# Side-chain replacements in a minibinder against a Clostridium HK97 gp10 family phage protein

The target is an HK97 gp10 family phage protein from Clostridium.

Target sequence: MLSFNDFKKKMMTKFSRVSGIIIEEMEEKSTMCIGEIQSRTPVKSGDLRRSMTHGKVEIVKFKTYKIRIGSALPYAQAVEEGHFQEVGRYVPAIGKKLVKSFVPGRHMIGDSIEIYQRELQKSIKDRIRDEVFK

Starting minibinder: SIKEKIKWVKEKIAELDKKVKLLEKVQKEIRKKQKDPGMFPVVVSEYYAKKVLKEMVLKELEEEEKKQ

Modelled complex:
Amino acid sequence: MLSFNDFKKKMMTKFSRVSGIIIEEMEEKSTMCIGEIQSRTPVKSGDLRRSMTHGKVEIVKFKTYKIRIGSALPYAQAVEEGHFQEVGRYVPAIGKKLVKSFVPGRHMIGDSIEIYQRELQKSIKDRIRDEVFK
Amino acid sequence: SIKEKIKWVKEKIAELDKKVKLLEKVQKEIRKKQKDPGMFPVVVSEYYAKKVLKEMVLKELEEEEKKQ
């Protein structure tokens, strides 16, 4: 009984160093993610490429660490996710097709973030093993 | 007993895993609601880190049990 309670208490005290690891890795990997995003951003979009940035790590509700990555330019979402634009004139009969056509998104931010999340989880796990658990 | 420690740790890992998976769903919803739609929120939960640590402890306990 006493030994089991001591075991529970020991596990709780090991966690104190993890917050710093999370913050450090999120900042480091977000910088690498910006480079990945920029490599995927269309060359002709120089202003968009230069606008890629990350915010600071914020601690929010439920013991959650949050960082924002991407671009604050008004048109960044349209390039990322796609948008409609007008392409044609009225075609009398047939279902003229829609007056607007969809331009597919580039997904340079989303695809890079998927890599970032995987690398981040791995690096946090490795540092917990090496610096906390050991 | 070591078996009690193993059982308790496995239960905590299962609880933490559920919380981690729930937060993955919430991350998609956060992205839909942000003010700057070209800025994507990415989150990491302390629950993930707690689960990782307990998984390492479990492995060590199971190795210790084999020696008994």
């Amino acid at each position: 009984m006493l030994s089991f309670n001591d075991f529970k208490k020991k596990m709780m005290t090991k966690f104190s160093r993890v917050s710093g690891i999370i913050i450090e890795e999120m900042e480091e990997k977000s910088t690498m993610c910006i480079g990945e995003i920029q490599s995927r951003t269309p060359v002709k979009s120089g202003d968009l490429r230069r606008s890629m940035t990350h915010g600071k790590v914020e601690i929010v509700k439920f013991k959650t660490y949050k960082i924002r990555i991407g671009s604050a330019l008004p048109y960044a979402q349209a390039v990322e996710e796609g948008h409609f634009q007008e392409v044609g004139r009225y075609v009398p009969a047939i279902g003229k097709k829609l007056v607007k056509s969809f331009v597919p998104g580039r997904h340079m931010i989303g695809d890079s973030i998927e890599i970032y999340q995987r690398e981040l989880q791995k690096s946090i796990k490795d540092r917990i093993r090496d610096e906390v658990f050991k | 007993s070591i078996k009690e420690k193993i059982k308790w740790v496995k239960e905590k890992i299962a609880e933490l895993d559920k919380k981690v998976k729930l937060l993955e769903k919430v991350q998609k919803e956060i992205r839909k609601k942000q003010k700057d739609p070209g800025m994507f929120p990415v989150v990491v939960s302390e629950y993930y880190a707690k689960k990782v640590l307990k998984e390492m402890v479990l492995k060590e306990l199971e190795e210790e049990e084999k020696k008994q």

All structures here are predicted, and each change in binding is a computational model's judgement of those structures, not a measurement.

## M39G+Y48Q

The starting design is the first template, the best design so far against which a mutant is judged. Met39, in the binder's strand, lies across target residues Arg68 to Ala72. Tyr48, in the binder's second helix, rests against target Gln121 and hydrogen-bonds to its backbone.

The mutant is expected to be a weaker binder and is set aside. Gly39 only grazes target Arg68, Ile69 and Ser71, and Gln48 hardly reaches Gln121. Lost packing is the likely cause, and glycine may also loosen the strand, but the two effects cannot be separated.

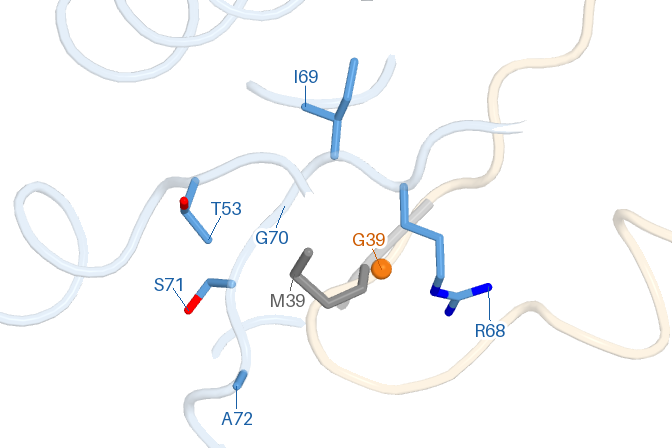
M39G beside target Thr53 and Arg68 to Ala72, with the old side chain in gray, the new residue in orange and the target in blue. Each close-up shows one of several predicted models, with close polar atoms joined by dashes; the text counts only contacts that most of the models share.

## S45D

Binder Ser45, at the end of the strand, makes only glancing contact with target Lys63 and Thr64.

Aspartate is predicted to impair binding, so the template keeps serine. Asp45 has the same faint contacts, which leaves the result unexplained, although aspartate is generally a poor fit for strands.

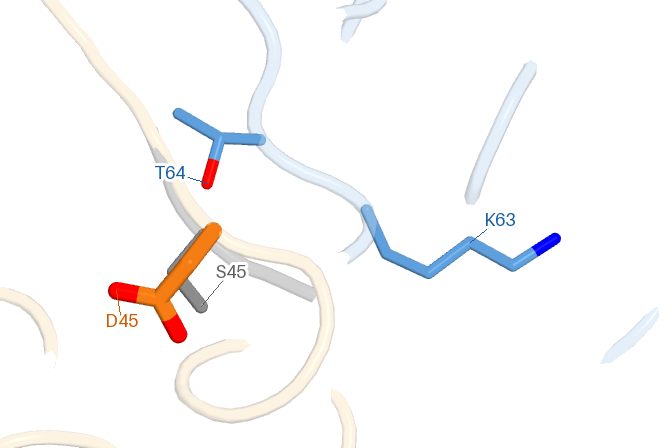
S45D with target Lys63 and Thr64.

## L16F+V42L

Leu16, in the binder's first helix, has no consistent target contact. Val42, in its strand, pairs backbone to backbone with target Ile67 and touches Ile113, Tyr116 and Gln117 on a target helix.

The pair is predicted to be beneficial, and this mutant becomes the template. Leu42 keeps the backbone bond and nestles among target Ile67, Ile69, Gln117 and Leu120, while Phe16 stays out of regular contact. The backbone of binder Val43 gains a hydrogen bond to target Gln117, and binder Glu46 a salt bridge to target Lys63. The longer leucine plausibly fills the space between the target's strand and helix better, though neither replacement is tested alone.

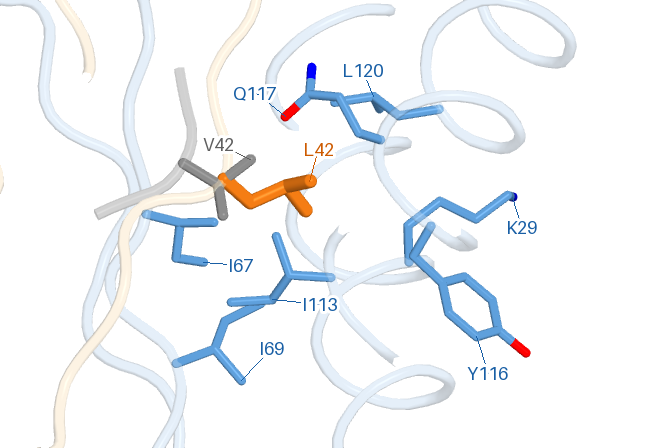
V42L among target Ile67, Ile69, Ile113, Tyr116, Gln117 and Leu120.

## L23S

Leu23, in the binder's first helix, just brushes target Thr64 and Gln121.

Serine is predicted to be neutral, and the template stands. Ser23 hydrogen-bonds to Thr64, but binder Val43 loses contact with that threonine and binder Leu42 with target Leu120. Gains and losses may cancel.

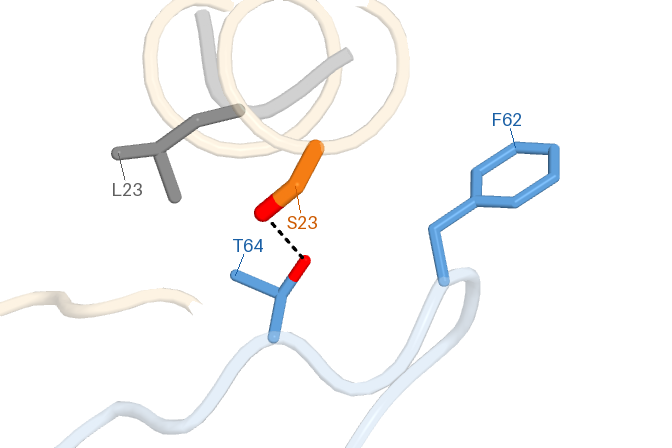
L23S near target Phe62 and Thr64, with the old binder superimposed on the new pose.

## E4S

Glu4, near the binder's amino terminus, is only marginally in contact with target Phe4.

The replacement is predicted to be tolerated and is not carried forward. Ser4 is just as peripheral, suggesting that this template draws little from the glutamate's length or charge.

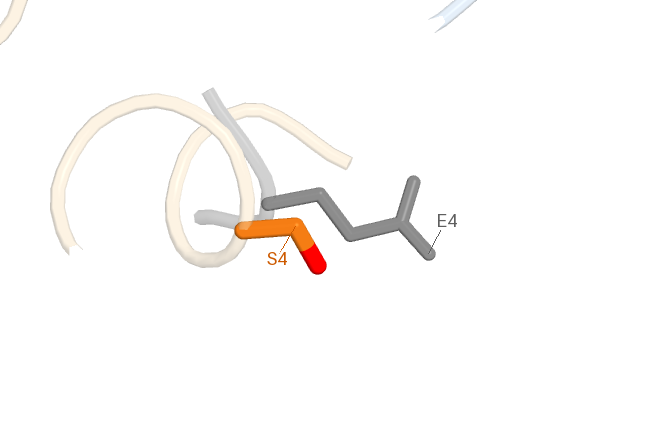
E4S, with no target residue near enough to be shown.

## M39V+E46P

Binder Met39 covers target Arg68 to Ser71. Glu46, which opens the binder's second helix, touches target Phe15 and holds target Lys63 through both a backbone hydrogen bond and a salt bridge.

Together the replacements are predicted to be damaging, and both are dropped. Val39 retains only target Arg68. Pro46 sits against target Lys63 and Tyr65, but both polar links are gone, consistent with proline having neither an amide hydrogen nor a charge. Either site could account for the outcome.

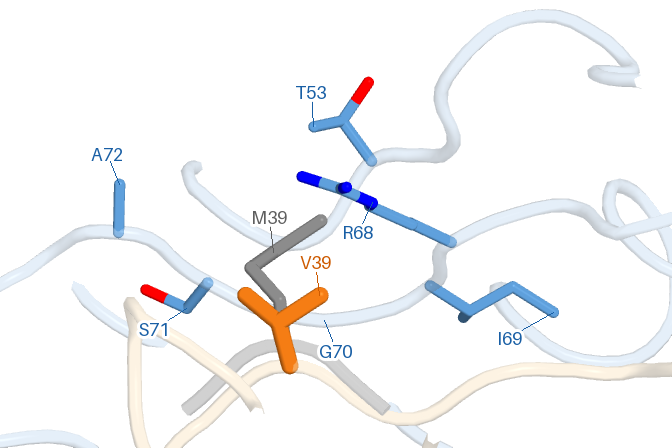
M39V with target Thr53 and Arg68 to Ala72.

## L23H

Histidine takes the place of binder Leu23, which lightly contacts target Thr64 and Gln121.

This mutant is expected to be a weaker binder, so leucine stays. His23 leans on Thr64 and hydrogen-bonds to it, yet binder Val43 loses target Thr64, binder Glu46 loses target Phe15, and binder Tyr48 gives up its bond to target Gln121. The rigid ring may make its own contact at the expense of the surrounding fit.

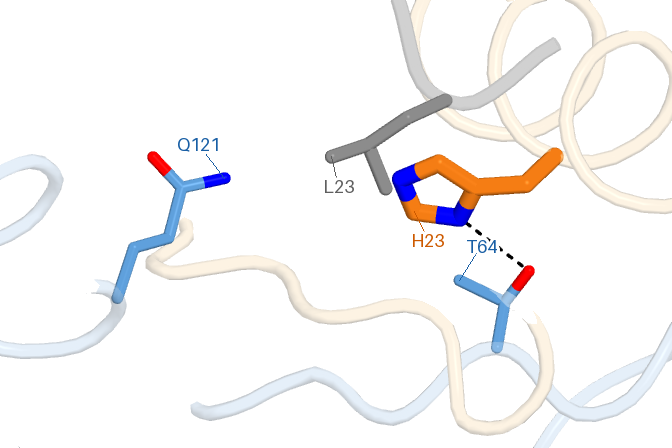
L23H with target Thr64 and Gln121.

## K54A

Lys54, in the binder's second helix, lies against target Met11.

Alanine is predicted to improve binding and joins the template. Ala54 touches target Phe15, as binder Phe16 now does, and binder Trp8 reaches target Met12, although the salt bridge from binder Glu46 to target Lys63 is lost. Exchanging a long, charged side chain for a small, helix-favoring one probably lets this hydrophobic face of the target settle closer.

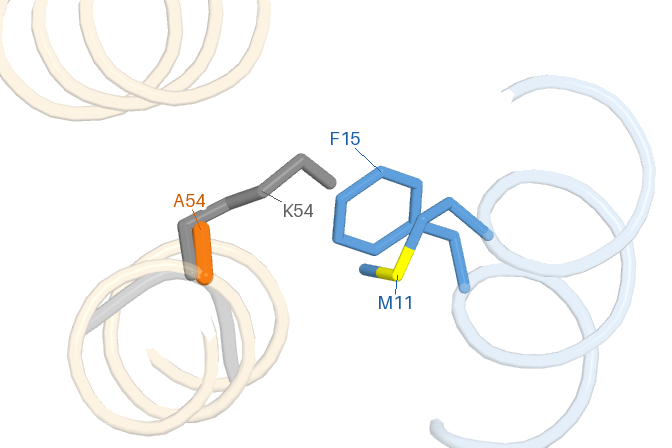
K54A with target Met11 and Phe15.

## E46R+L53K

In the current template, binder Glu46 contacts target Val18, Ile22, Lys63 and Tyr65, hydrogen-bonding to the last two. Binder Leu53, in the same helix, sits among target Lys14, Phe15, Ile128, Val132 and Phe133.

The combination is predicted to be strongly deleterious and is discarded. Arg46 keeps the hydrogen bonds but brings a positive charge close to target Lys14. Lys53 bonds to the backbone of target Met11 and Thr13 and leaves Ile128 and Val132. Charge repulsion and a lysine in a hydrophobic cluster are both plausible causes, in unknown proportion.

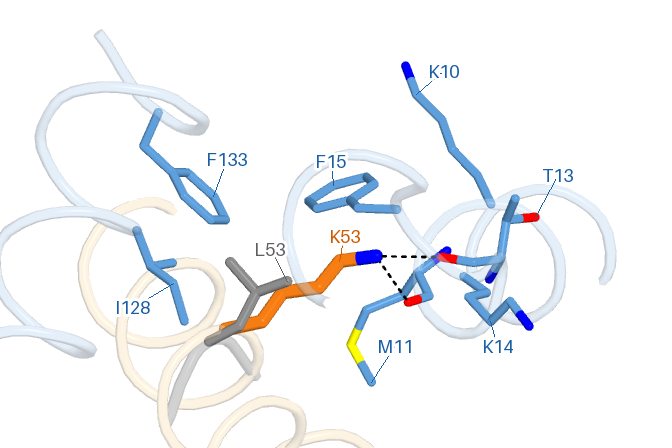
L53K among target Met11, Thr13, Lys14, Phe15, Ile128 and Phe133.

## K5M

Lys5, early in the binder's first helix, hydrogen-bonds to the backbone of target Leu2 and touches target Phe7.

Binding is predicted to be unchanged, and lysine is retained. Met5 lies against target Phe4 and Phe7 without the hydrogen bond, apparently an even trade of polar for nonpolar contact.

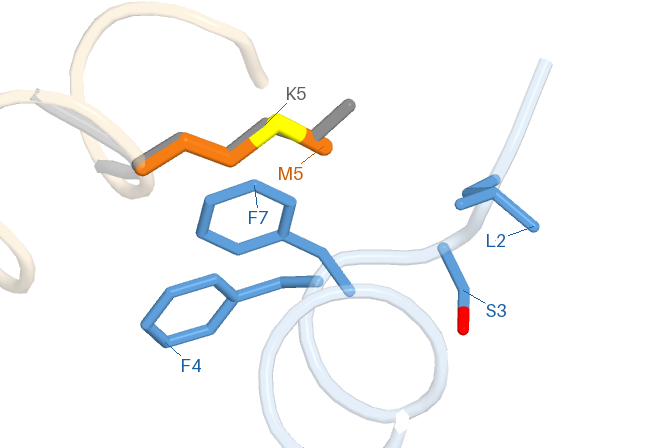
K5M with target Leu2, Ser3, Phe4 and Phe7.

## P41N+V44A

Both sites lie in the binder's strand. Pro41 skims target Ile67, Arg68 and Ile113, while Val44 pairs with the backbone of target Tyr65 and contacts target Met26, Leu120 and Ile124.

The replacements are predicted to be tolerated, but are not adopted. Asn41 remains loosely engaged, and Ala44 keeps only the backbone bond. Strand pairing may matter more here than the valine side chain, or removing proline may offset the lost packing.

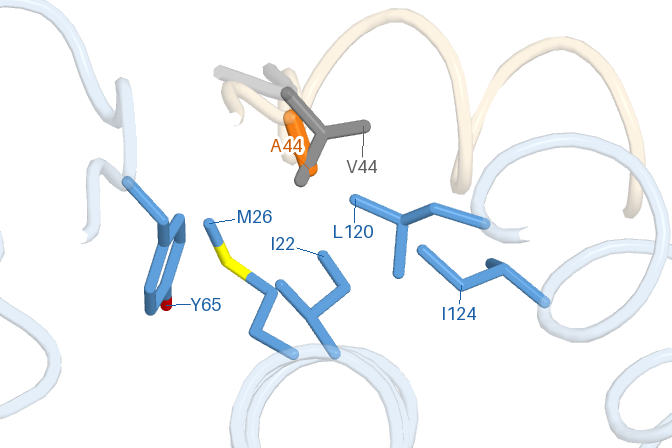
V44A with target Ile22, Met26, Tyr65, Leu120 and Ile124.

## A49Y+M56V

On the binder's second helix, Ala49 meets target Val18 and Ile22, and Met56 meets target Lys125, Arg129 and Phe133.

The mutant is expected to bind about as well as the template, which stays in place. Tyr49 spans target Ile22, Gln121, Ile124 and Ile128, while Val56 contacts target Val132 and Phe133. Enlarging one side chain and shrinking the other seems to redistribute packing without a net gain.

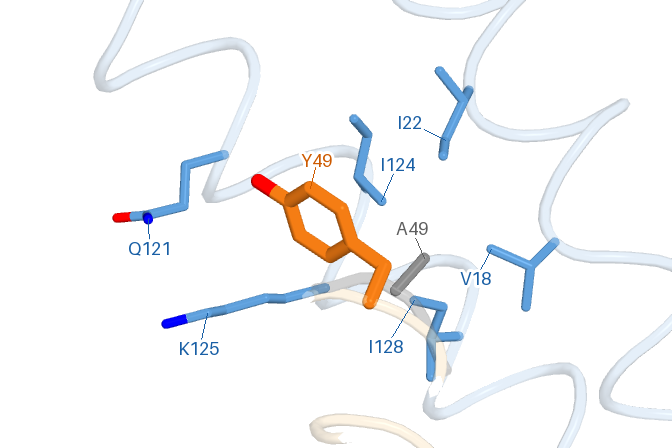
A49Y among target Val18, Ile22, Gln121, Ile124, Lys125 and Ile128.

## Y48W

Binder Tyr48 rests on target Gln121 and hydrogen-bonds to its backbone.

Tryptophan is predicted to be neutral, so tyrosine remains. Trp48 loses the bond but extends from Gln121 to target Ile124, and the broader ring probably makes up the difference.

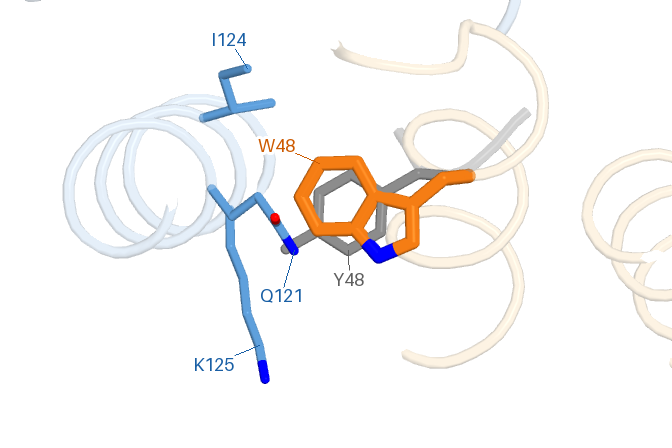
Y48W with target Gln121, Ile124 and Lys125.

## L23S on the template carrying K54A

Serine again replaces binder Leu23, which in this template sits directly against target Thr64.

Here the replacement is predicted to be advantageous, and it enters the template. Ser23 hydrogen-bonds to Thr64, binder Leu42 gains target Lys29, and binder Tyr47 gains target Phe62. The hydrogen bond alone is an unlikely explanation, since the earlier serine and histidine mutants also form it. Those two shed contacts elsewhere and this one does not, so a small polar residue seems to help only when the surrounding interface holds.

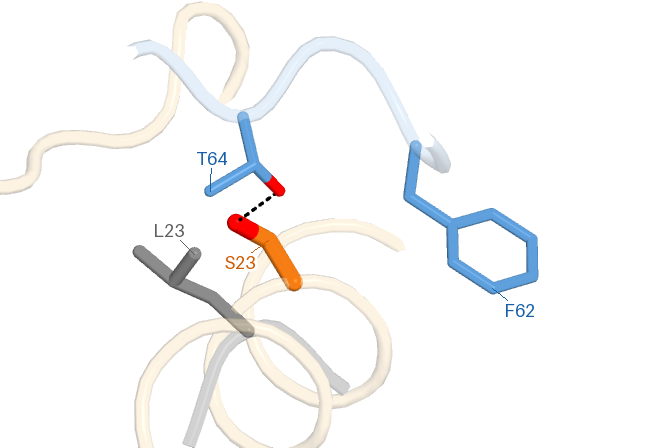
L23S with target Phe62 and Thr64.

## E64M

Glu64, near the end of the binder's second helix, touches target Met1.

Methionine is predicted to leave binding much the same and is not kept. Met64 has no lasting target contact, which suggests that this edge of the interface contributes little.

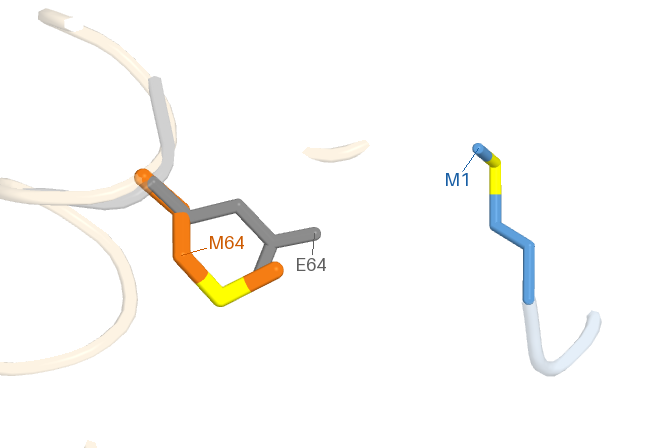
E64M with target Met1.

## P37N+E60L

Pro37, in the loop before the binder's strand, contacts target Gln77. Glu60, in its second helix, lies against target Phe133.

The pair is predicted to be neutral, leaving the template as it is. Asn37 only grazes Gln77, and Leu60 keeps the contact with Phe133. Both positions may be permissive, or small opposing effects may cancel.

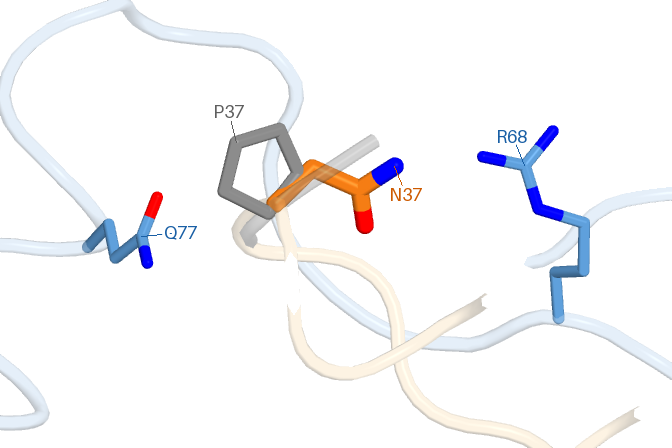
P37N with target Arg68 and Gln77.

## L16F+L23S+V42L+K54A

The highest-ranked design carries these four replacements and is expected to be a much stronger binder than the starting design. Its interface is predicted with confidence.

Final minibinder: SIKEKIKWVKEKIAEFDKKVKLSEKVQKEIRKKQKDPGMFPLVVSEYYAKKVLAEMVLKELEEEEKKQ

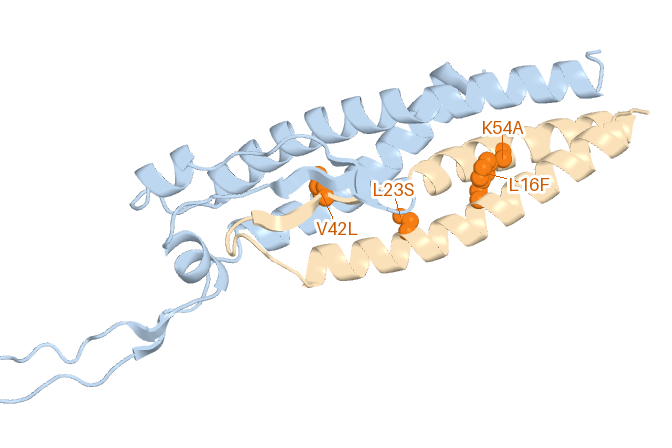
The whole final complex, with the target in pale blue, the binder in pale orange and the side chains changed by L16F+L23S+V42L+K54A as orange spheres.

## What the predictions favor for this target

The modelled interface is built on backbone pairing: binder Gly38, Phe40, Leu42, Val44 and Glu46 bond to target Ser71, Ile69, Ile67, Tyr65 and Lys63, respectively. Along this stretch, the favored design has a long side chain at 39, an aromatic ring at 40 against target Ile109 and Ile113, and leucine at 42 between the target's strand and helix. Serine is preferred to aspartate at binder position 45. Glutamate at 46 suits the nearby target lysines, although positions 39, 42 and 46 are varied only in double mutants.

The binder's helices cover a largely hydrophobic surface. Binder Trp8, Phe16, Leu53, Ala54 and Val57 together meet target Phe4, Phe7, Met11, Phe15, Ile128 and Phe133, and the predictions favor alanine over lysine at 54. Tyrosine and tryptophan serve about equally at binder position 48. At 23, serine bonded to target Thr64 is favored once Ala54 is present. The replacements tried at binder positions 4, 5, 37, 60 and 64 make little predicted difference.

The predictions argue against histidine at 23 and aspartate at 45. From the double mutants, they also caution against shortening Met39, removing the ring at 48 and placing proline at 46. The largest predicted loss comes with positive charges at both 46 and 53, one beside a target lysine and the other in the hydrophobic cluster.